The target is a PqqD family protein from Megasphaera massiliensis: MEYKVVYDWIKDKKPLNKALKSKDNQDLLIVCSSSLDIYYFNTTAALILKAANGKNTVDEIKKMFLMRFEVDESQLETDLVDTIRDLQWKNLIVLEA

The starting design is a 90-residue minibinder: MSSEIKLAERVFRRIIYARRELGGEEEAKALKRESKVFYHSGNRQLYAIFMWVIEPLEDPDEDDEDYELDKEILRRAFRKYLRRKRREEQ

The two are predicted to dock like this:
């Protein structure tokens, strides 16, 4: 219930990547925040950050994942909420209208 | 543990003081080779952050301001690595 409510609230928001700089290295995305904190992300968070151009809604990003991966939609929504919360906490994305 | 940290510090210093001018490609190749020790030992994060500066050494067209920022990012990431390693030794 909690995750479904949060997802419904954010699904039409458009994530915008606020990272100062990012680089791919092998299977890791290295990201530097505006406060010069360094984070390392694997596939899921990296794909969200790469899609976070201010033009894709969270729901559109979900559909991109569903086209690429065999994953349960409800579980993906939960994972998106968790990942977006983490990226917001790290000042790596903002959610725009 | 202690020997890995000493090696990491030595490689870090070589990367920070590397010159992009003549010979940057050969220096980058040598630094990349030395840094792969960390990748093969399972320290992929350290390898990845070292490559953050090593890759620009191969690109003579990279802006000097961007290169200095890359070095500052490496310094901060390496300081964080050292702090983590000190905690693990407690």
């Amino acid at each position: 219930m909690e995750y479904k409510v949060v997802y419904d609230w954010i699904k039409d928001k458009k994530p915008l990547n606020k990272a100062l700089k990012s680089k791919d290295n092998q299977d890791l995305l290295i990201v530097c925040s505006s406060s010069l904190d360094i984070y390392y992300f694997n596939t899921t968070a990296a794909l969200i950050l790469k899609a976070a151009n201010g033009k894709n809604t969270v729901d559109e990003i979900k559909k991109m994942f569903l086209m690429r991966f065999e994953v349960d939609e409800s579980q993906l929504e939960t994972d998106l909420v968790d990942t977006i919360r983490d990226l917001q906490w790290k000042n790596l994305i903002v959610l725009e209208a | 543990m202690s020997s890995e940290i000493k090696l990491a510090e030595r490689v870090f210093r070589r990367i920070i003081y590397a010159r992009r001018e003549l010979g940057g490609e050969e220096e980058a190749k040598a630094l990349k080779r030395e840094s792969k020790v960390f990748y093969h030992s399972g320290n992929r994060q350290l390898y990845a952050i070292f490559m953050w500066v090593i890759e620009p050494l191969e690109d003579p067209d990279e802006d000097d301001e961007d290169y200095e920022l890359d070095k500052e990012i490496l310094r901060r990431a390496f300081r964080k690595y050292l702090r983590r390693k000190r905690r693990e030794e407690q």

The site consists mostly of β-strands. The target's Ile30, Cys32, Leu36, Ile38 and Tyr40 offer a largely hydrophobic surface, accompanied by polar residues such as Lys21, Lys23, Asn25 and Asp27. The starting binder meets it with helices 3 and 4.

All structures and outcomes here are computed, not measured. Each mutant carries substitutions in the binder and is compared with its parent, the best design so far.

## Position 52

Is changing tryptophan 52 to glutamine likely to hurt the interaction?

Prediction: Yes, badly. In the parent, Trp52 on helix 3 lies against the target's Lys21, Ser22, Lys23 and Ile30, with a backbone hydrogen bond to Lys23. The mutant has no reliable binding pose, probably because a smaller, polar side chain cannot replace the broad ring.

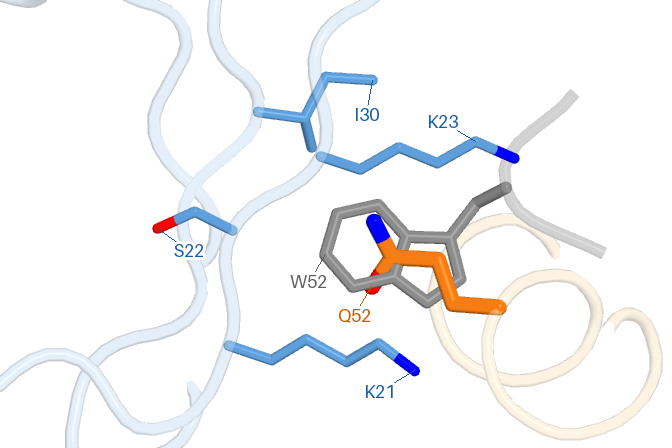
Tryptophan 52 to glutamine, with the old side chain in gray, the new in orange, and the target's Lys21, Ser22, Lys23 and Ile30 in blue. Throughout, dashed lines are the polar contacts of just the one model drawn; the description keeps to bonds found in a majority of the models.

## Position 51

Is the methionine 51 to leucine mutant better, worse or the same as the parent?

Prediction: Worse. Met51 on helix 3 only grazes the target's Asn25, whereas leucine packs against Asn25 and Ile30. The binder shifts, however, gaining contact with the target's Tyr40 but losing the salt bridge from its own Arg44 to Asp27. The rearrangement may cost more than the new packing returns.

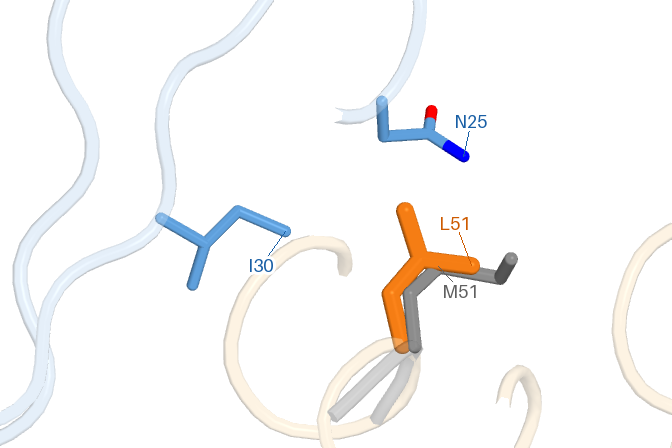
Methionine 51 to leucine near the target's Asn25 and Ile30, with the parent overlaid on the new pose.

## Positions 47 and 52

Does changing tyrosine 47 to leucine and tryptophan 52 to glutamate make a tighter or a looser binder?

Prediction: Much looser. Helix 3 gives up both the ring resting on the target's Asn25 and the one reaching Ile30, and no dependable pose emerges. Losing Trp52 could be enough, though the two effects are not separated.

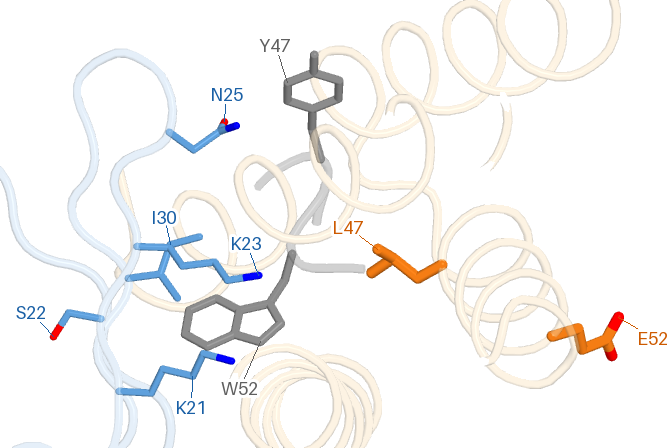
Tyrosine 47 to leucine and tryptophan 52 to glutamate, overlaid on the parent's pose by the target's Lys21, Ser22, Lys23, Asn25 and Ile30.

## Position 76

Would changing arginine 76 to tryptophan harm binding?

Prediction: Yes, it likely would. Either side chain on helix 4 touches the target's Leu36, but with tryptophan the binder moves. It picks up packing on the target's Ile38 and Tyr40 while losing the salt bridge to Asp27 and contacts with Ser22 and Asn25. A rigid ring may fit here less easily than a flexible chain.

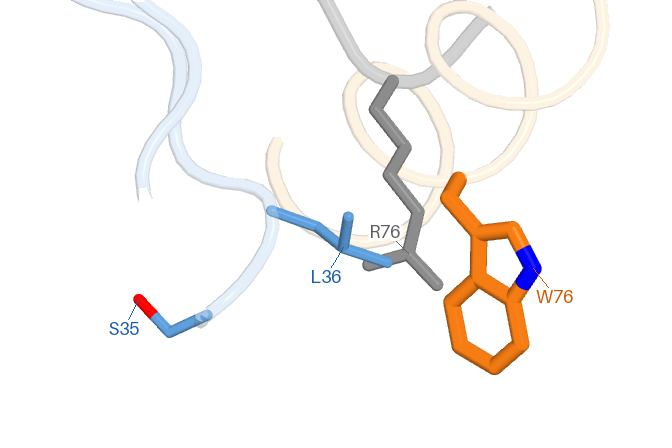
Arginine 76 to tryptophan beside the target's Ser35 and Leu36.

## Positions 48 and 70

With alanine 48 to methionine and aspartate 70 to glutamine, is binding better, worse or unchanged?

Prediction: Far worse. The parent's Ala48 on helix 3 sits against the target's Asn25 and Ile30, while its Asp70 on helix 4 forms salt bridges to Lys21 and Lys23. The mutant cannot be placed with confidence. Added bulk and lost charge could both contribute.

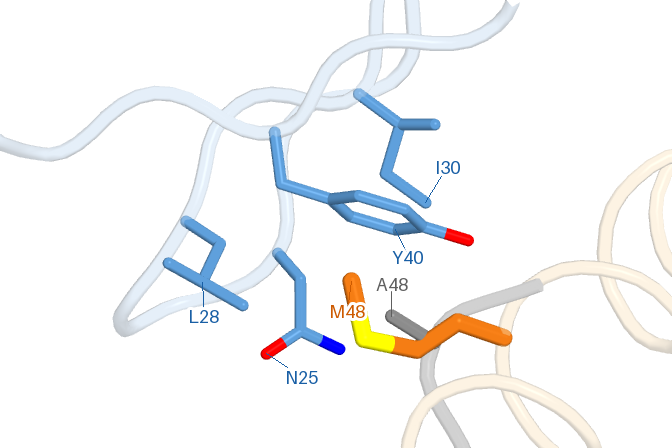
Alanine 48 to methionine among the target's Asn25, Leu28, Ile30 and Tyr40.

## Position 47

Is the tyrosine 47 to tryptophan mutant a tighter or a looser binder than the parent?

Prediction: Much looser. Tyr47 on helix 3 leans on the target's Asn25, and with tryptophan the pose becomes uncertain. Being aromatic is apparently not enough, so tyrosine's size or its hydroxyl may matter.

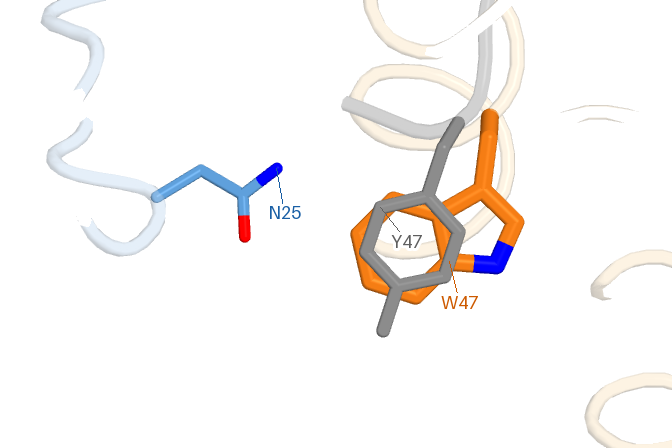
Tyrosine 47 to tryptophan next to the target's Asn25.

## Position 73

Is changing isoleucine 73 to phenylalanine likely to weaken the interaction?

Prediction: Yes, severely. Ile73 on helix 4 nestles against the target's Cys32 and Ile38. Phenylalanine is also hydrophobic, yet yields no convincing pose, which suggests that its larger, flat ring is the wrong shape for this spot.

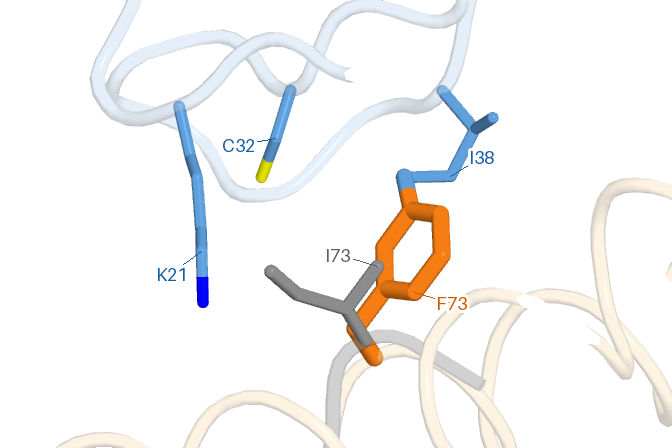
Isoleucine 73 to phenylalanine by the target's Lys21, Cys32 and Ile38.

## Position 48

Is alanine 48 to methionine, on its own, better, worse or the same as the parent?

Prediction: Worse. Alanine's methyl group fits against the target's Asn25 and Ile30, where a long side chain probably lacks room, and no reliable pose remains. The setback is smaller than when the binder's Asp70 changes too, suggesting that the aspartate makes its own contribution.

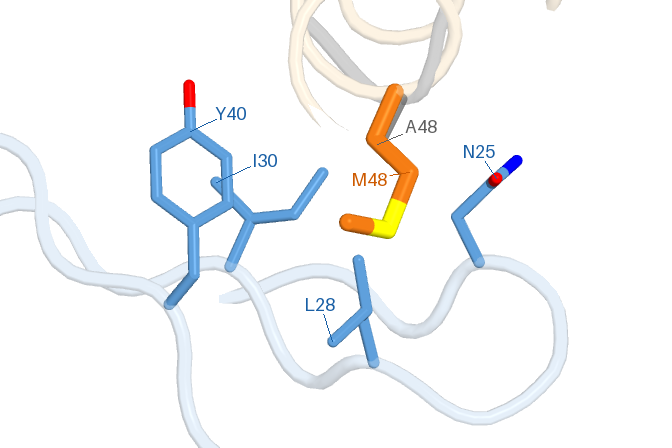
Alanine 48 to methionine, overlaid on the parent's pose among the target's Asn25, Leu28, Ile30 and Tyr40.

## Position 77

Does changing alanine 77 to proline tighten or loosen binding?

Prediction: It loosens it greatly. Ala77 touches the target's Ile38 from helix 4, while the mutant has no well-defined placement. Proline lacks the backbone NH that helical hydrogen bonding needs, so it may distort this closely fitting stretch.

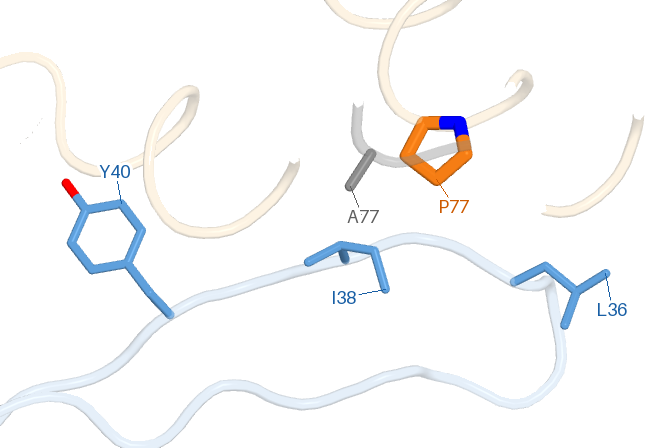
Alanine 77 to proline near the target's Leu36, Ile38 and Tyr40.

## Positions 70 and 76

Would aspartate 70 to serine, together with arginine 76 to lysine, hurt the interaction?

Prediction: Yes, a great deal. In the parent, these helix 4 residues respectively pair with the target's Lys21 and Lys23 and rest on its Leu36. The mutant finds no trustworthy pose. Lysine preserves a charge and serine removes one, making position 70 the likelier culprit, though neither substitution is tested alone.

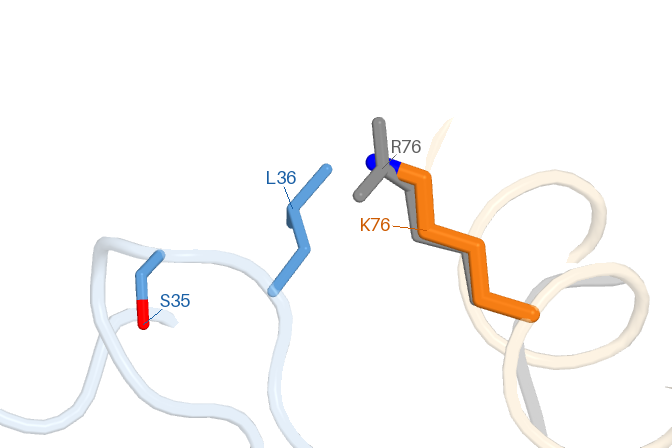
Arginine 76 to lysine, overlaid on the parent's pose beside the target's Ser35 and Leu36.

## Positions 45 and 48

Do glutamine 45 to asparagine and alanine 48 to phenylalanine leave the design better, worse or the same?

Prediction: Worse. On the parent's helix 3, Gln45 meets the target's Tyr40, and Ala48 meets its Asn25 and Ile30. How the mutant sits is uncertain. Crowding at 48 would agree with the methionine result, but asparagine's shorter reach could also count.

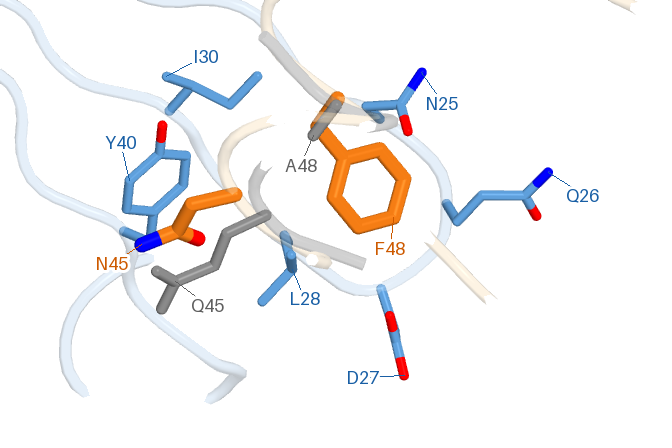
Glutamine 45 to asparagine and alanine 48 to phenylalanine, overlaid on the parent's pose near target residues including Asn25, Ile30 and Tyr40.

## Position 56

Relative to the parent, is the proline 56 to serine mutant a tighter or a looser binder?

Prediction: Much tighter, and it becomes the new parent. Pro56 on helix 3 only brushes the target's Lys23, and serine makes no lasting target contact. Lys23 instead changes partners, gaining a salt bridge with the binder's Glu55 and losing both its bridge to Asp70 and its backbone hydrogen bond with Trp52. Removing proline may let helix 3 settle more favorably, since the contacts alone do not explain so large a gain.

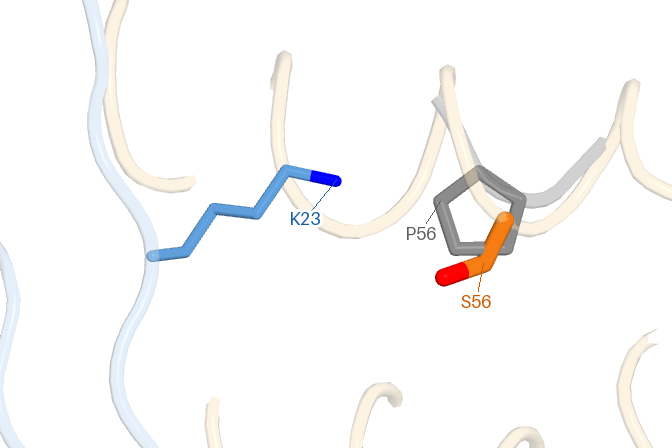
Proline 56 to serine beside the target's Lys23.

## Position 77 again

Is changing alanine 77 to isoleucine likely to hurt this parent?

Prediction: Yes, badly. Alanine's contact with the target's Ile38 gives way to an unresolved pose. Isoleucine suits a hydrophobic surface chemically, but this result and the proline one suggest that helix 4 needs something small and helix-friendly here.

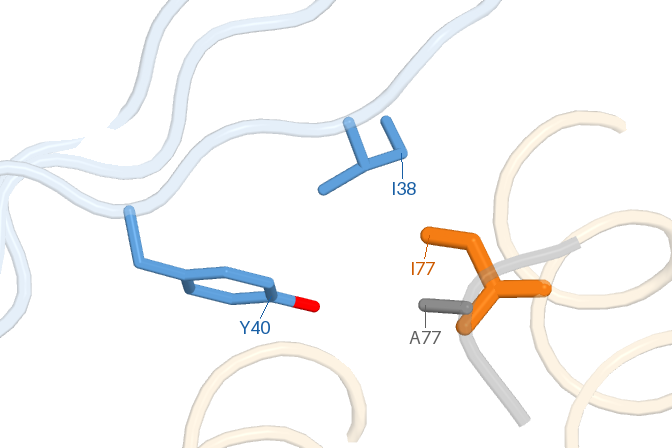
Alanine 77 to isoleucine by the target's Ile38 and Tyr40.

## Position 52 again

Is the tryptophan 52 to phenylalanine mutant better, worse or the same as the parent?

Prediction: Worse. Phenylalanine keeps contact with the target's Lys21 and Ile30, but trades Ser22 and Lys23 for Cys32 and Ile38. The binder shifts, gaining hydrogen bonds elsewhere while losing its salt bridge to the target's Asp27. A smaller ring seems to do only part of tryptophan's job.

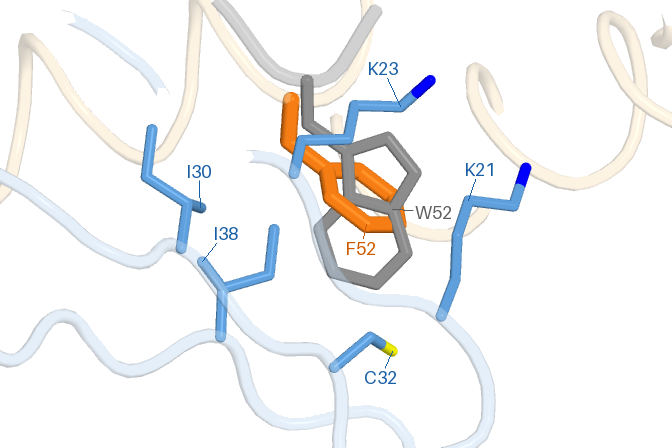
Tryptophan 52 to phenylalanine among the target's Lys21, Lys23, Ile30, Cys32 and Ile38, with the parent overlaid on the new pose.

## Positions 76 and 80

Do arginine 76 to methionine and lysine 80 to glutamine make binding tighter or looser?

Prediction: Neither; it is about the same, and the parent stays. On helix 4, methionine preserves the packing on the target's Leu36, and glutamine rests on Ile38, which lysine hardly reaches. Elsewhere, the binder's Tyr47 and Leu69 lose touch with the target's Asn25 and Leu20. The two positive charges appear dispensable in this parent, though opposing effects could cancel.

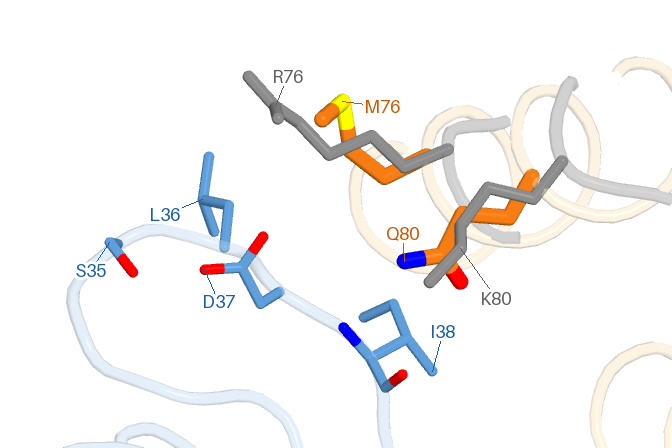
Arginine 76 to methionine and lysine 80 to glutamine along the target's Ser35, Leu36, Asp37 and Ile38.

## Positions 44 and 72

Would arginine 44 to lysine, together with glutamate 72 to tyrosine, hurt the interaction?

Prediction: No, it should help, and both substitutions are carried forward. On helix 3, position 44 exchanges a salt bridge with the target's Asp27 for packing on Tyr40. On helix 4, Tyr72 reaches the target's Leu36, where glutamate has no stable contact.

The pose shifts and some packing is lost, but the binder's Tyr39 now hydrogen bonds to the target's Asp27 and touches Leu28, and the binder's Gln45 bonds to the backbone of Ile38. These gains plausibly outweigh the losses, though neither substitution can take the credit alone.

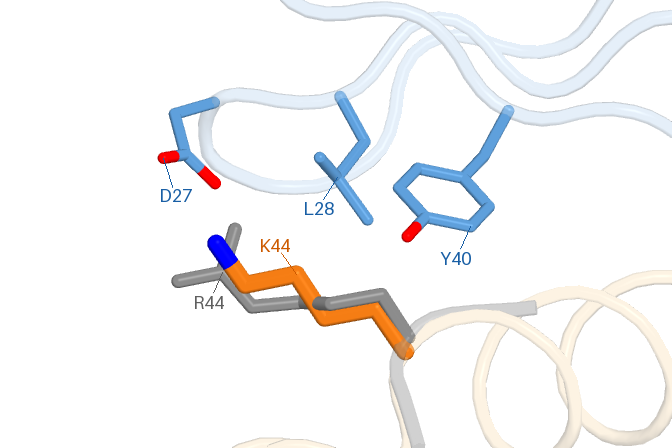
Arginine 44 to lysine near the target's Asp27, Leu28 and Tyr40, with the previous parent overlaid on the new pose.

## Positions 45 and 77

With glutamine 45 to leucine and alanine 77 to leucine, is binding better, worse or the same?

Prediction: Far worse. The parent's Gln45 hydrogen bonds to the target's Ile38 backbone and lies against Tyr40, while its Ala77 packs against Ile38. The mutant has no credible pose. Leucine offers no side-chain hydrogen bond at 45 and probably crowds 77, and either could be responsible.

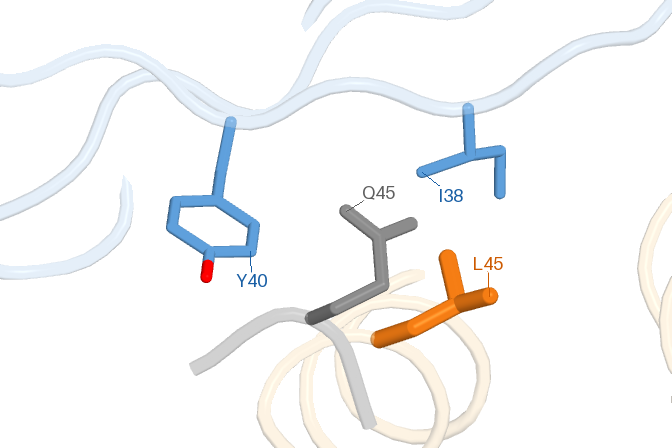
Glutamine 45 to leucine beside the target's Ile38 and Tyr40.

## Positions 32 and 69

Do lysine 32 to arginine and leucine 69 to glutamate give a tighter or a looser binder?

Prediction: Looser. Neither position 32 on helix 2 nor 69 on helix 4 consistently touches the target, before or after. Yet the binder's Tyr47 loses a hydrogen bond to the target's Gln26, and its Tyr72 comes off Leu36. The effect looks indirect, and the contacts do not reveal its cause.

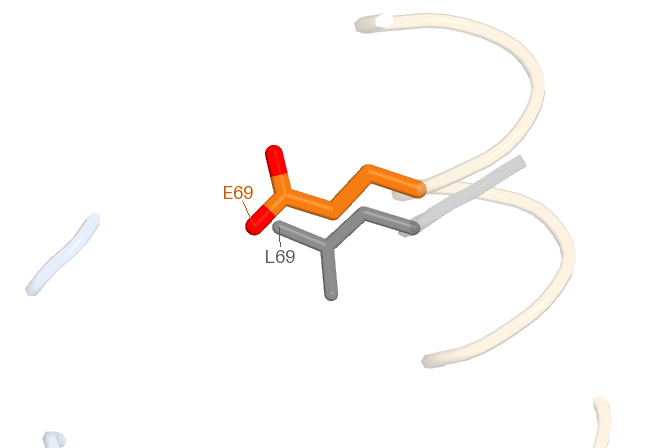
Leucine 69 to glutamate, with no target residue near enough to show.

## What the predictions favor

The best design combines proline 56 to serine, arginine 44 to lysine and glutamate 72 to tyrosine. It has a confidently modelled interface and is predicted to bind far better than the start.

Its sequence is: MSSEIKLAERVFRRIIYARRELGGEEEAKALKRESKVFYHSGNKQLYAIFMWVIESLEDPDEDDEDYELDKYILRRAFRKYLRRKRREEQ

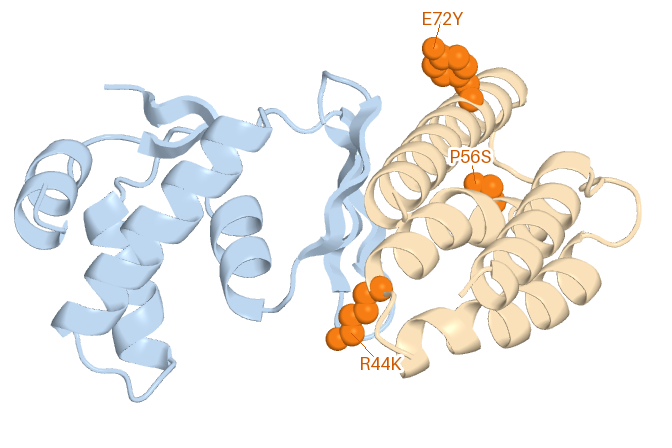
The final complex, with the target in pale blue, the binder in pale orange and the side chains that differ from the start as orange spheres.

The predictions favor a closely fitted hydrophobic center. The binder's Trp52 spreads across the target's Lys21, Lys23, Ile30, Val31, Cys32 and Ile38, and its Ile73 covers Cys32, Leu36 and Ile38. Alanine does best among the residues tried at binder positions 48 and 77, apparently because space is tight.

Around that center, they favor side chains that match the target's polar groups. The binder's Asp70 pairs with the target's Lys21 and Lys23, while its Tyr39, Gln45 and Tyr47 hydrogen bond to Asp27, the Ile38 backbone, and Asn25 and Gln26, respectively. The binder's Arg76 and Lys80 end up paired with the target's Asp37, although flexible neutral replacements are tolerated in an earlier parent. Serine is strongly preferred to proline at binder position 56, and Lys44 and Tyr72 are favored as a pair.

The changes to avoid in the binder, by these predictions, are shrinking Trp52, enlarging Ala48 or Ala77, putting proline at 77 or leucine at 51, introducing bulkier rings at 47, 73 or 76, and probably removing the charge of Asp70.